# Recognition of an HPt domain by a nanobody

A binder for the HPt domain-containing protein from Campylobacterota must satisfy two kinds of chemistry at once. The largely helical site mixes phenylalanines and leucines, which favor burial, with amides, hydroxyls and charges, which need new partners when they lose contact with water. All structures and changes in binding described here are predicted, and none is measured.

Target sequence: MGTLMKESLDIAAEKFKSFGFNEEQINQLLATGKRDLEQEIEKLKTLLAEDSFNHEKINQSLHAIKGLLYNLGNNEAGDIMAELKNNQDSSEQINKIKKTLNL

Starting nanobody: QWQLVESGGGLVQAGGSLRLSCTASGFTISTDLVAWYRQTAGNEREWVAFIDERYGPGYAKSVKGRFTISRDNAKNTVYLQMNSLKPEDTAVYYCATLDMRDRDPNARHWGQGTPVTVSS

This is the structural model for those sequences.
Amino acid sequence: MGTLMKESLDIAAEKFKSFGFNEEQINQLLATGKRDLEQEIEKLKTLLAEDSFNHEKINQSLHAIKGLLYNLGNNEAGDIMAELKNNQDSSEQINKIKKTLNL
Amino acid sequence: QWQLVESGGGLVQAGGSLRLSCTASGFTISTDLVAWYRQTAGNEREWVAFIDERYGPGYAKSVKGRFTISRDNAKNTVYLQMNSLKPEDTAVYYCATLDMRDRDPNARHWGQGTPVTVSS
Repeated sequence: MGTLMKESLDIAAEKFKSFGFNEEQINQLLATGKRDLEQEIEKLKTLLAEDSFNHEKINQSLHAIKGLLYNLGNNEAGDIMAELKNNQDSSEQINKIKKTLNL
Repeated sequence: QWQLVESGGGLVQAGGSLRLSCTASGFTISTDLVAWYRQTAGNEREWVAFIDERYGPGYAKSVKGRFTISRDNAKNTVYLQMNSLKPEDTAVYYCATLDMRDRDPNARHWGQGTPVTVSS
């Protein structure tokens, strides 16, 4: 979990720097991206801790996390989330989510 | 052909207003981070404002409350509404785009700029 966050923020920071944003702007964008990604991951953790799974909400959460990772420029992690979202076998999907996010 | 074109600059008296436009052709800016910068002679470009659907808008302290950035996706255009202009706002204004999904770490697109002069 912390590795995914650190990786994503490092990628975003490099892209913002090469775009020419100043350090204040970069820190603001990174803080916003970190907050949003943390919130969505916590929502997913809550959904995965329930006695029975709400697969519609899990897929919505995966979709949101995918978008956040792409917005941070972490294309590889975003692609992984897209693959998890598209998995039609619910039991396999849940197991892969927990393994991928180390939950 | 990819292109960004800024327009709407000109001469205006202090206290006045201008609306700058940044129009993309050859690509769609609705998913890009779009920012305005300004530059005076002999100085580095100064960030002014940005817009992105998730993160922004955001403004530099020197313009917050006076400038408003907005986007019209149907026209593939980003606007900078500049109100209560001051002589210190005199600069060449540039727009730039960044596609965060682009794997090139130097991927950025700049317009050629539109000059703004604010007289006392």

The starting binder uses its three complementarity-determining loops (CDRs) and some framework. CDR1 covers target F19 and F21, framework W47 meets target F21 and Q25, and CDR2 extends to target L29, T32 and L68. CDR3 touches both the target segment from A12 to F19 and that from Y70 to D79.

## 1. L to V at position 33

L to V at position 33, in CDR1, leaves predicted binding about unchanged. Leucine touches target F19 and F21, whereas the shorter valine reaches only F21. The loss may be tolerable because other binder residues also cover F19. The starting design remains the current lead.

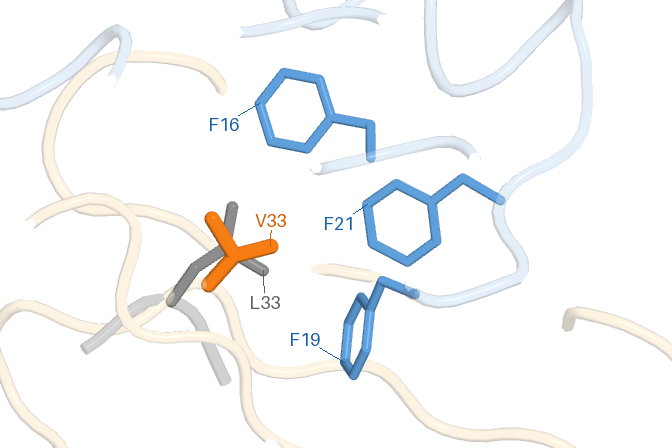
L to V at position 33 beside target F16, F19 and F21, with the old side chain gray, the new one orange and target residues blue. In every panel, a dashed line is a polar contact in that particular model; only those that persist from model to model count as bonds in the text.

## 2. M to F at position 100

With M to F at position 100, in CDR3, the binder is expected to hold the target less tightly. Methionine nestles among target A12, K15, F16 and L72, while its backbone hydrogen-bonds to K15. The variant cannot be placed reliably, so it is only an inference that a rigid ring fits less well than a flexible chain. Methionine stays.

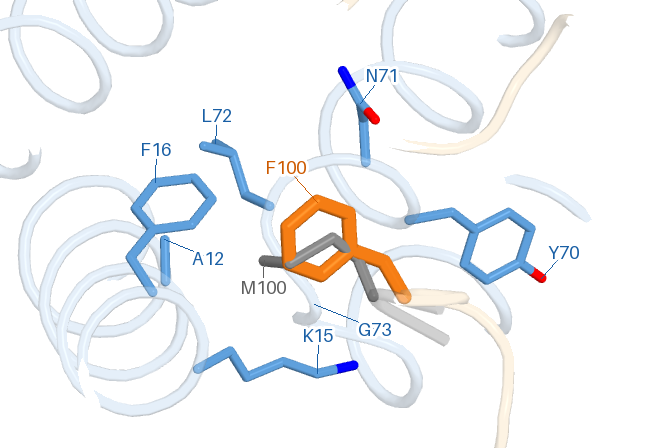
M to F at position 100, with target A12, K15, F16 and L72.

## 3. R to T at position 103

The computed effect of R to T at position 103, in CDR3, is roughly neutral. Arginine lies against target N75 and forms a salt bridge with target D79, while threonine merely grazes target K15 and N75. New contacts, from binder R54 to target N71 and binder L98 to target K15, may compensate. The substitution is not carried forward.

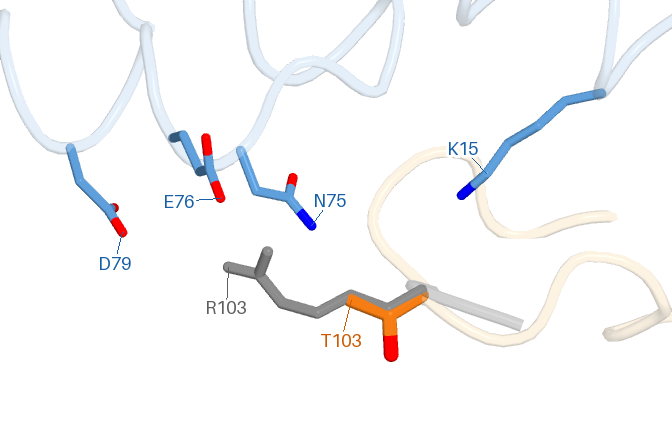
R to T at position 103, with target K15, N75 and D79.

## 4. D to E at position 99

In the CDR3 mutant D to E at position 99, modelled binding is diminished. Aspartate only brushes target K15, and the variant has no dependable pose, so the contacts do not explain the result. Since charge is conserved, the extra methylene may disturb the loop's shape. Aspartate is retained.

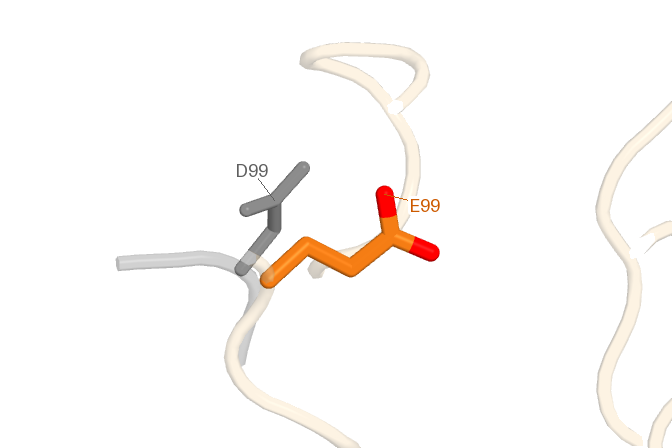
D to E at position 99, with no target residue close enough to be drawn.

## 5. Y to V at position 55

Y to V at position 55, in CDR2, is predicted to weaken binding. Tyrosine rests on target L29 and T32. The variant's placement is uncertain, but a short, branched valine plausibly cannot cover the same helical surface as a broad ring. The current lead keeps tyrosine.

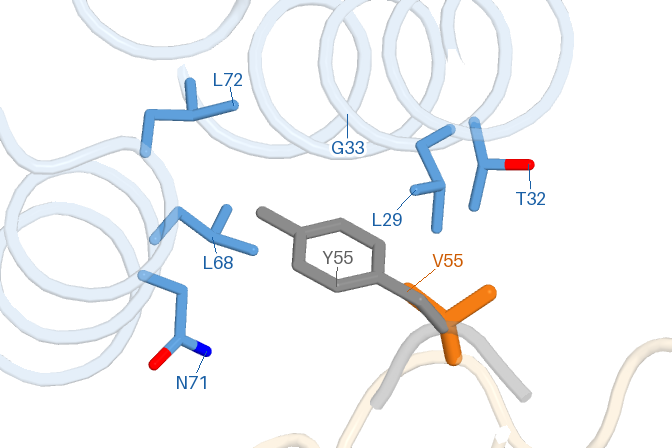
Y to V at position 55, laid onto the earlier design's pose, with target L29, T32 and N71.

## 6. R to Q at position 108

R to Q at position 108, in CDR3, is expected to leave the binder holding the target far more tightly. Both residues contact target F19 and hydrogen-bond to the backbone of target S18, but glutamine also bonds to the serine's side chain. Its compact, neutral amide can both donate and accept hydrogen bonds, and probably costs less to remove from water than arginine's charged group. This variant becomes the current lead.

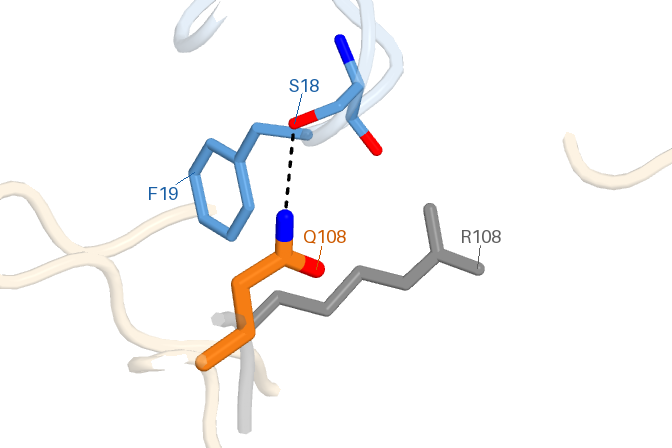
R to Q at position 108, with target S18 and F19.

## 7. F to P at position 50

The predicted effect of F to P at position 50, in CDR2, is strongly unfavorable. Phenylalanine sits against target F21 and L29, whereas proline makes no lasting contact. Binder L33 and A35 also lose target F19, and binder Q108 loses its bond to the side chain of target S18. Such widespread losses suggest that proline distorts the supporting strand as well as removing hydrophobic surface. Phenylalanine stays.

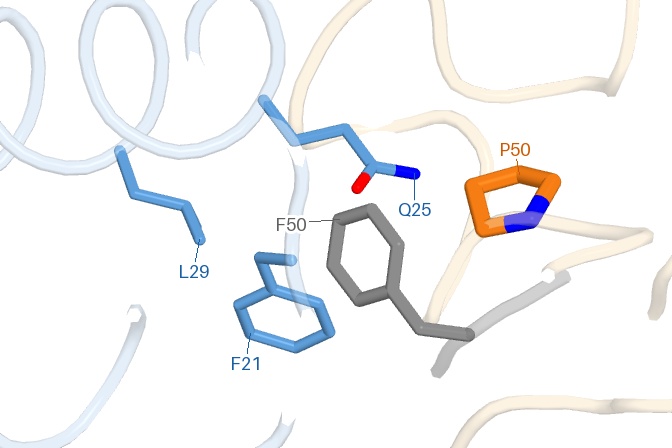
F to P at position 50, with target F21, Q25 and L29.

## 8. T to Q at position 97

In the CDR3 mutant T to Q at position 97, computed binding is essentially preserved. Threonine skims target F19, and glutamine has no persistent partner. Binder A35 and A96 lose target F19 and binder L33 loses target F16, while binder W47, L98 and M100 gain target G20, F21 and F19, respectively. These shifts appear to balance, and the current lead is unchanged.

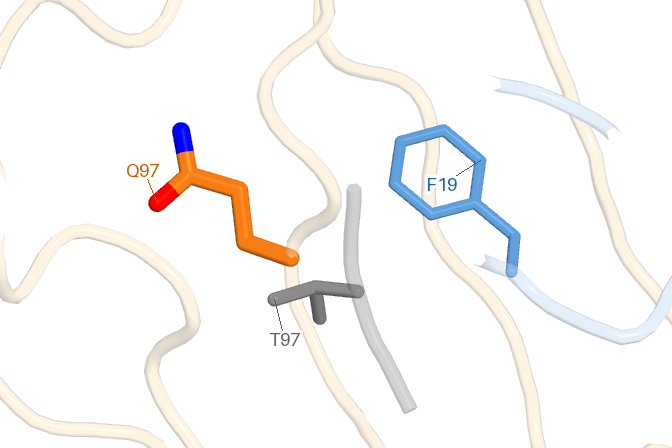
T to Q at position 97, with target F19.

## 9. R to D at position 54

R to D at position 54, in CDR2, weakens predicted binding. Arginine's contact with target L68 gives way to a hydrogen bond with target N71. Aspartate offers little nonpolar surface to a leucine and brings negative charge near target D36, either of which could outweigh the new bond. The substitution is dropped.

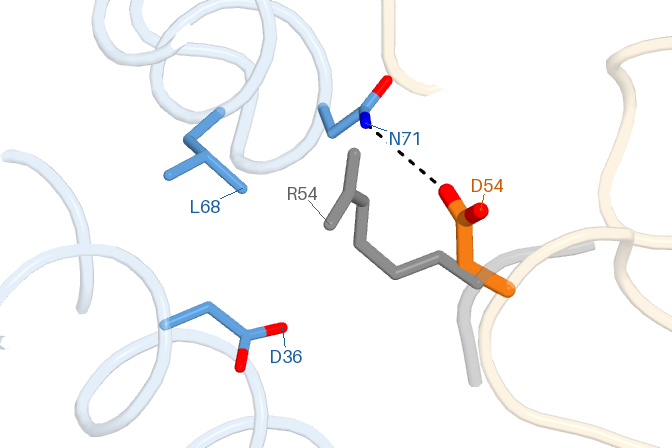
R to D at position 54, with target D36, L68 and N71.

## 10. Q to H at position 108

With Q to H at position 108, the binder is expected to bind less tightly. Histidine keeps the contact with target F19 but bonds to neither the backbone nor the side chain of target S18. Binder R103 also slips off target N75. Polarity alone seems insufficient, perhaps because the ring cannot reproduce the amide's geometry. Glutamine is retained.

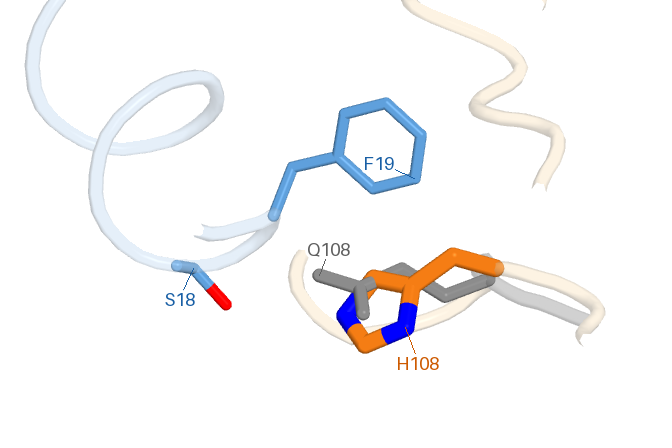
Q to H at position 108, with target S18 and F19.

## 11. P to I at position 57

The modelled effect of P to I at position 57, in CDR2, is favorable for binding. Neither residue consistently touches the target, but nearby binder Y55 gains a hydrogen bond to the backbone of target N71. Removing proline's backbone constraint may let the tyrosine settle into a better position. Isoleucine joins Q108 in the current lead.

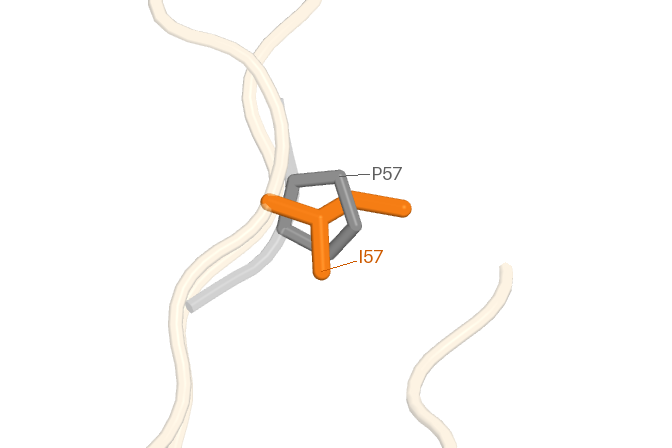
P to I at position 57, with no target residue close enough to be drawn.

## 12. R to I at position 101

In the CDR3 mutant R to I at position 101, predicted binding is diminished. Arginine lies along target Y70 and hydrogen-bonds to target N71. Isoleucine, shorter and nonpolar, does neither, which probably accounts for the decline.

The neighbors also rearrange. Binder Y55 shifts its bond from the backbone to the side chain of target N71, and binder L98 gains target K15 and F16, while binder L33 and M100 lose target F16 and A12, respectively. Arginine stays.

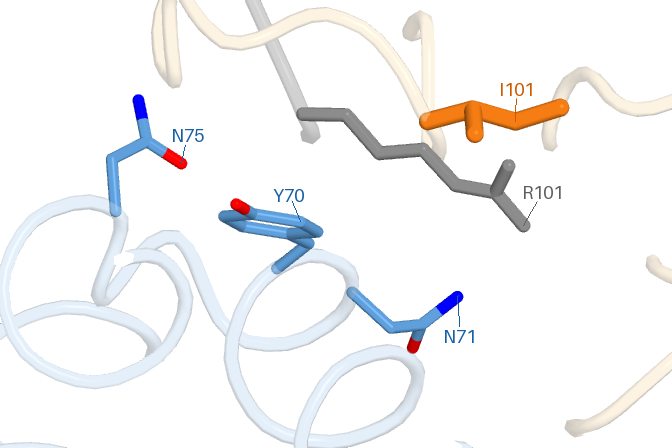
R to I at position 101, with target Y70, N71 and N75.

## 13. T to Y at position 97

T to Y at position 97 is computed to weaken binding. Tyrosine, like threonine, only grazes target F19, but hydrogen bonds disappear between binder R101 and target N71 and between binder Q108 and the side chain of target S18. Because glutamine is tolerated here in an earlier lead, the ring's bulk may be what displaces CDR3. Threonine is kept.

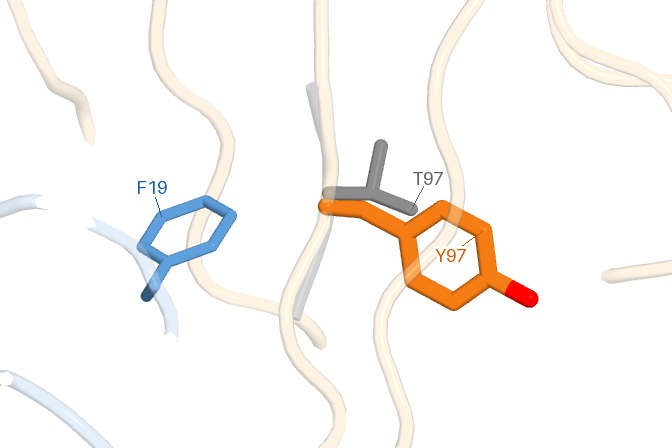
T to Y at position 97, with target F19.

## 14. Y to L at position 55

Y to L at position 55 is expected to loosen the binder's hold. Tyrosine now contacts target F16, L29 and T32 and bonds to the backbone of target N71, whereas leucine retains only F16 and L29. Together with the valine result, this suggests that aliphatic surface cannot replace the ring's reach and hydroxyl. Tyrosine stays.

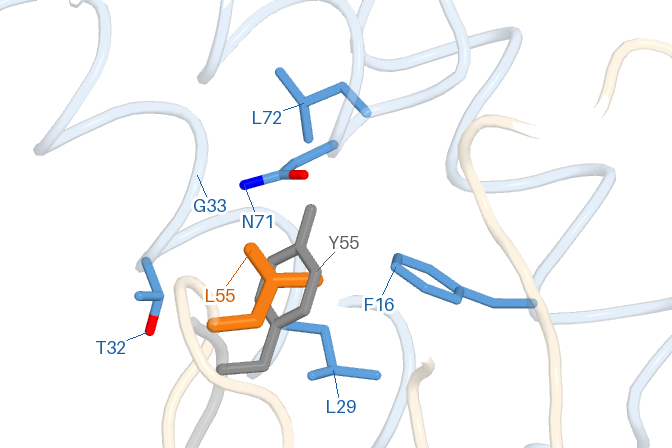
Y to L at position 55, with target F16, L29, T32 and N71.

## 15. R to T at position 103

Made in the current lead, R to T at position 103 has an unfavorable predicted effect. The salt bridge to target D79 is lost, and contact with target N75 becomes marginal. Unlike in trial 3, no compensating contacts appear, and binder R101 loses its bond to target N71. The cost of a substitution thus seems to depend on its background. Arginine is retained.

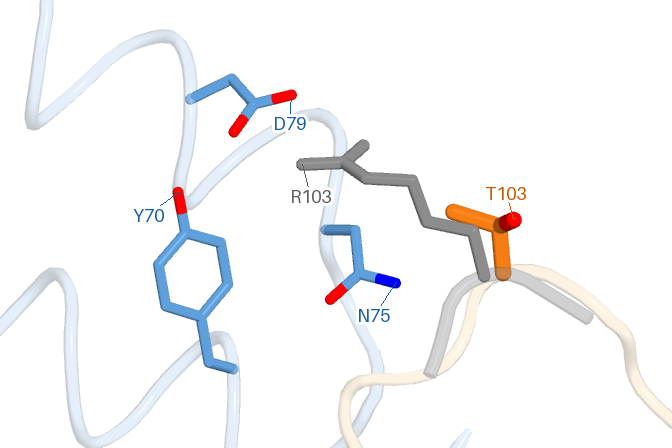
R to T at position 103, with target Y70, N75 and D79.

## 16. Q to L at position 108

In the mutant Q to L at position 108, modelled binding is reduced. Leucine still meets target F19, but its side chain cannot hydrogen-bond to target S18. Binder L98 gains target K15, while binder R101 loses its bond to target N71. As with histidine, covering the phenylalanine without engaging the serine appears insufficient. Glutamine stays.

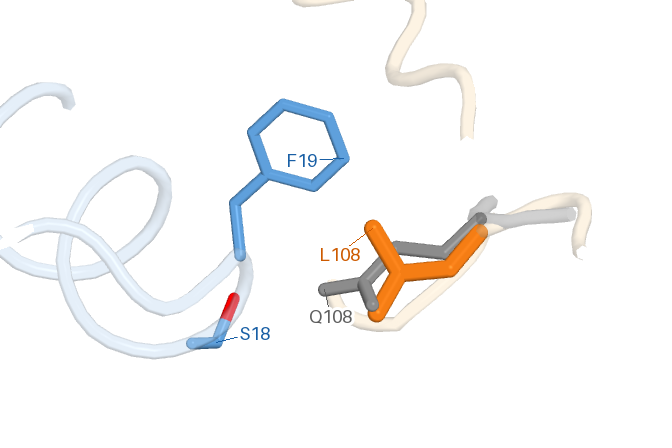
Q to L at position 108, with target S18 and F19.

## 17. R to Y at position 54

R to Y at position 54 strengthens predicted binding. In the current lead, arginine touches target L68 and forms a salt bridge with target D36. Tyrosine spreads across target T32, D36, L68 and N71 and hydrogen-bonds to D36. Elsewhere, binder W110 gains target F19 and binder L33 loses target F16. The ring probably helps by broadening the packing while still giving the carboxylate a partner. This variant becomes the current lead.

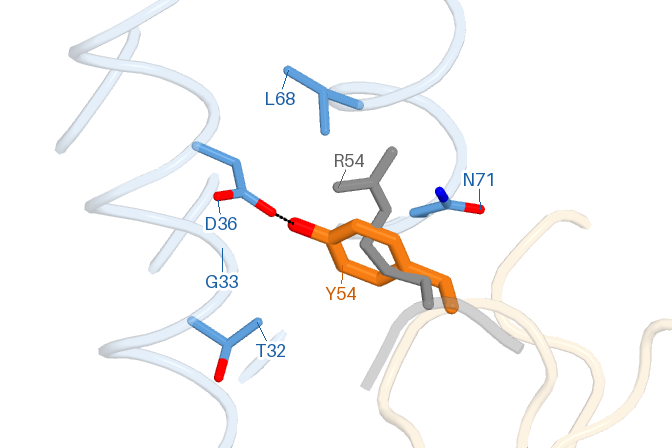
R to Y at position 54, with target T32, D36, L68 and N71.

## What the target wants from a binder

The best design combines R to Q at position 108, P to I at position 57 and R to Y at position 54. It is predicted to bind far better than the start, and its interface is modelled with confidence.

Final nanobody: QWQLVESGGGLVQAGGSLRLSCTASGFTISTDLVAWYRQTAGNEREWVAFIDEYYGIGYAKSVKGRFTISRDNAKNTVYLQMNSLKPEDTAVYYCATLDMRDRDPNAQHWGQGTPVTVSS

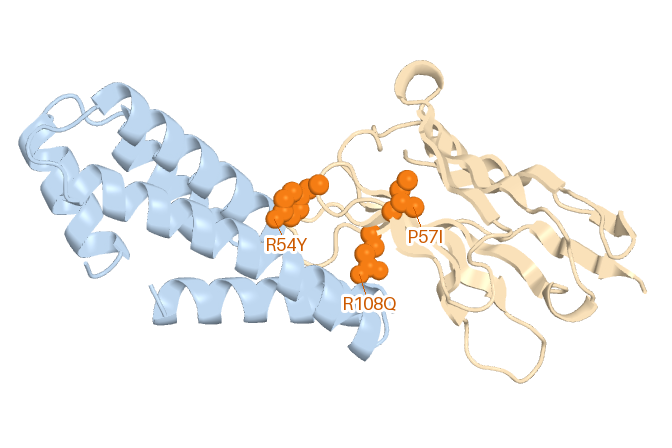
The final complex, with the target pale blue, the binder pale orange and the side chains that differ from the start as orange spheres.

The predictions favor a hydrophobic cover for target F19 and F21, supplied by binder L33, A35, Y37, W47, F50, A96, L98 and W110, along with a flexible methionine at position 100 beside target F16. Around this core, they favor side chains that both pack and make polar bonds: glutamine at 108 for target S18, tyrosine at 54 for target D36, and tyrosine at 55 for the backbone of target N71. Arginine suits position 101, against target Y70, and position 103, opposite target D79. Isoleucine is preferred to proline at 57, apparently indirectly.

The predictions disfavor proline at binder position 50, aspartate at 54, smaller aliphatic residues at 55, aromatic bulk at 97 or 100, and residues at 108 that abandon target S18. They also caution against lengthening binder D99, even though it scarcely touches the target.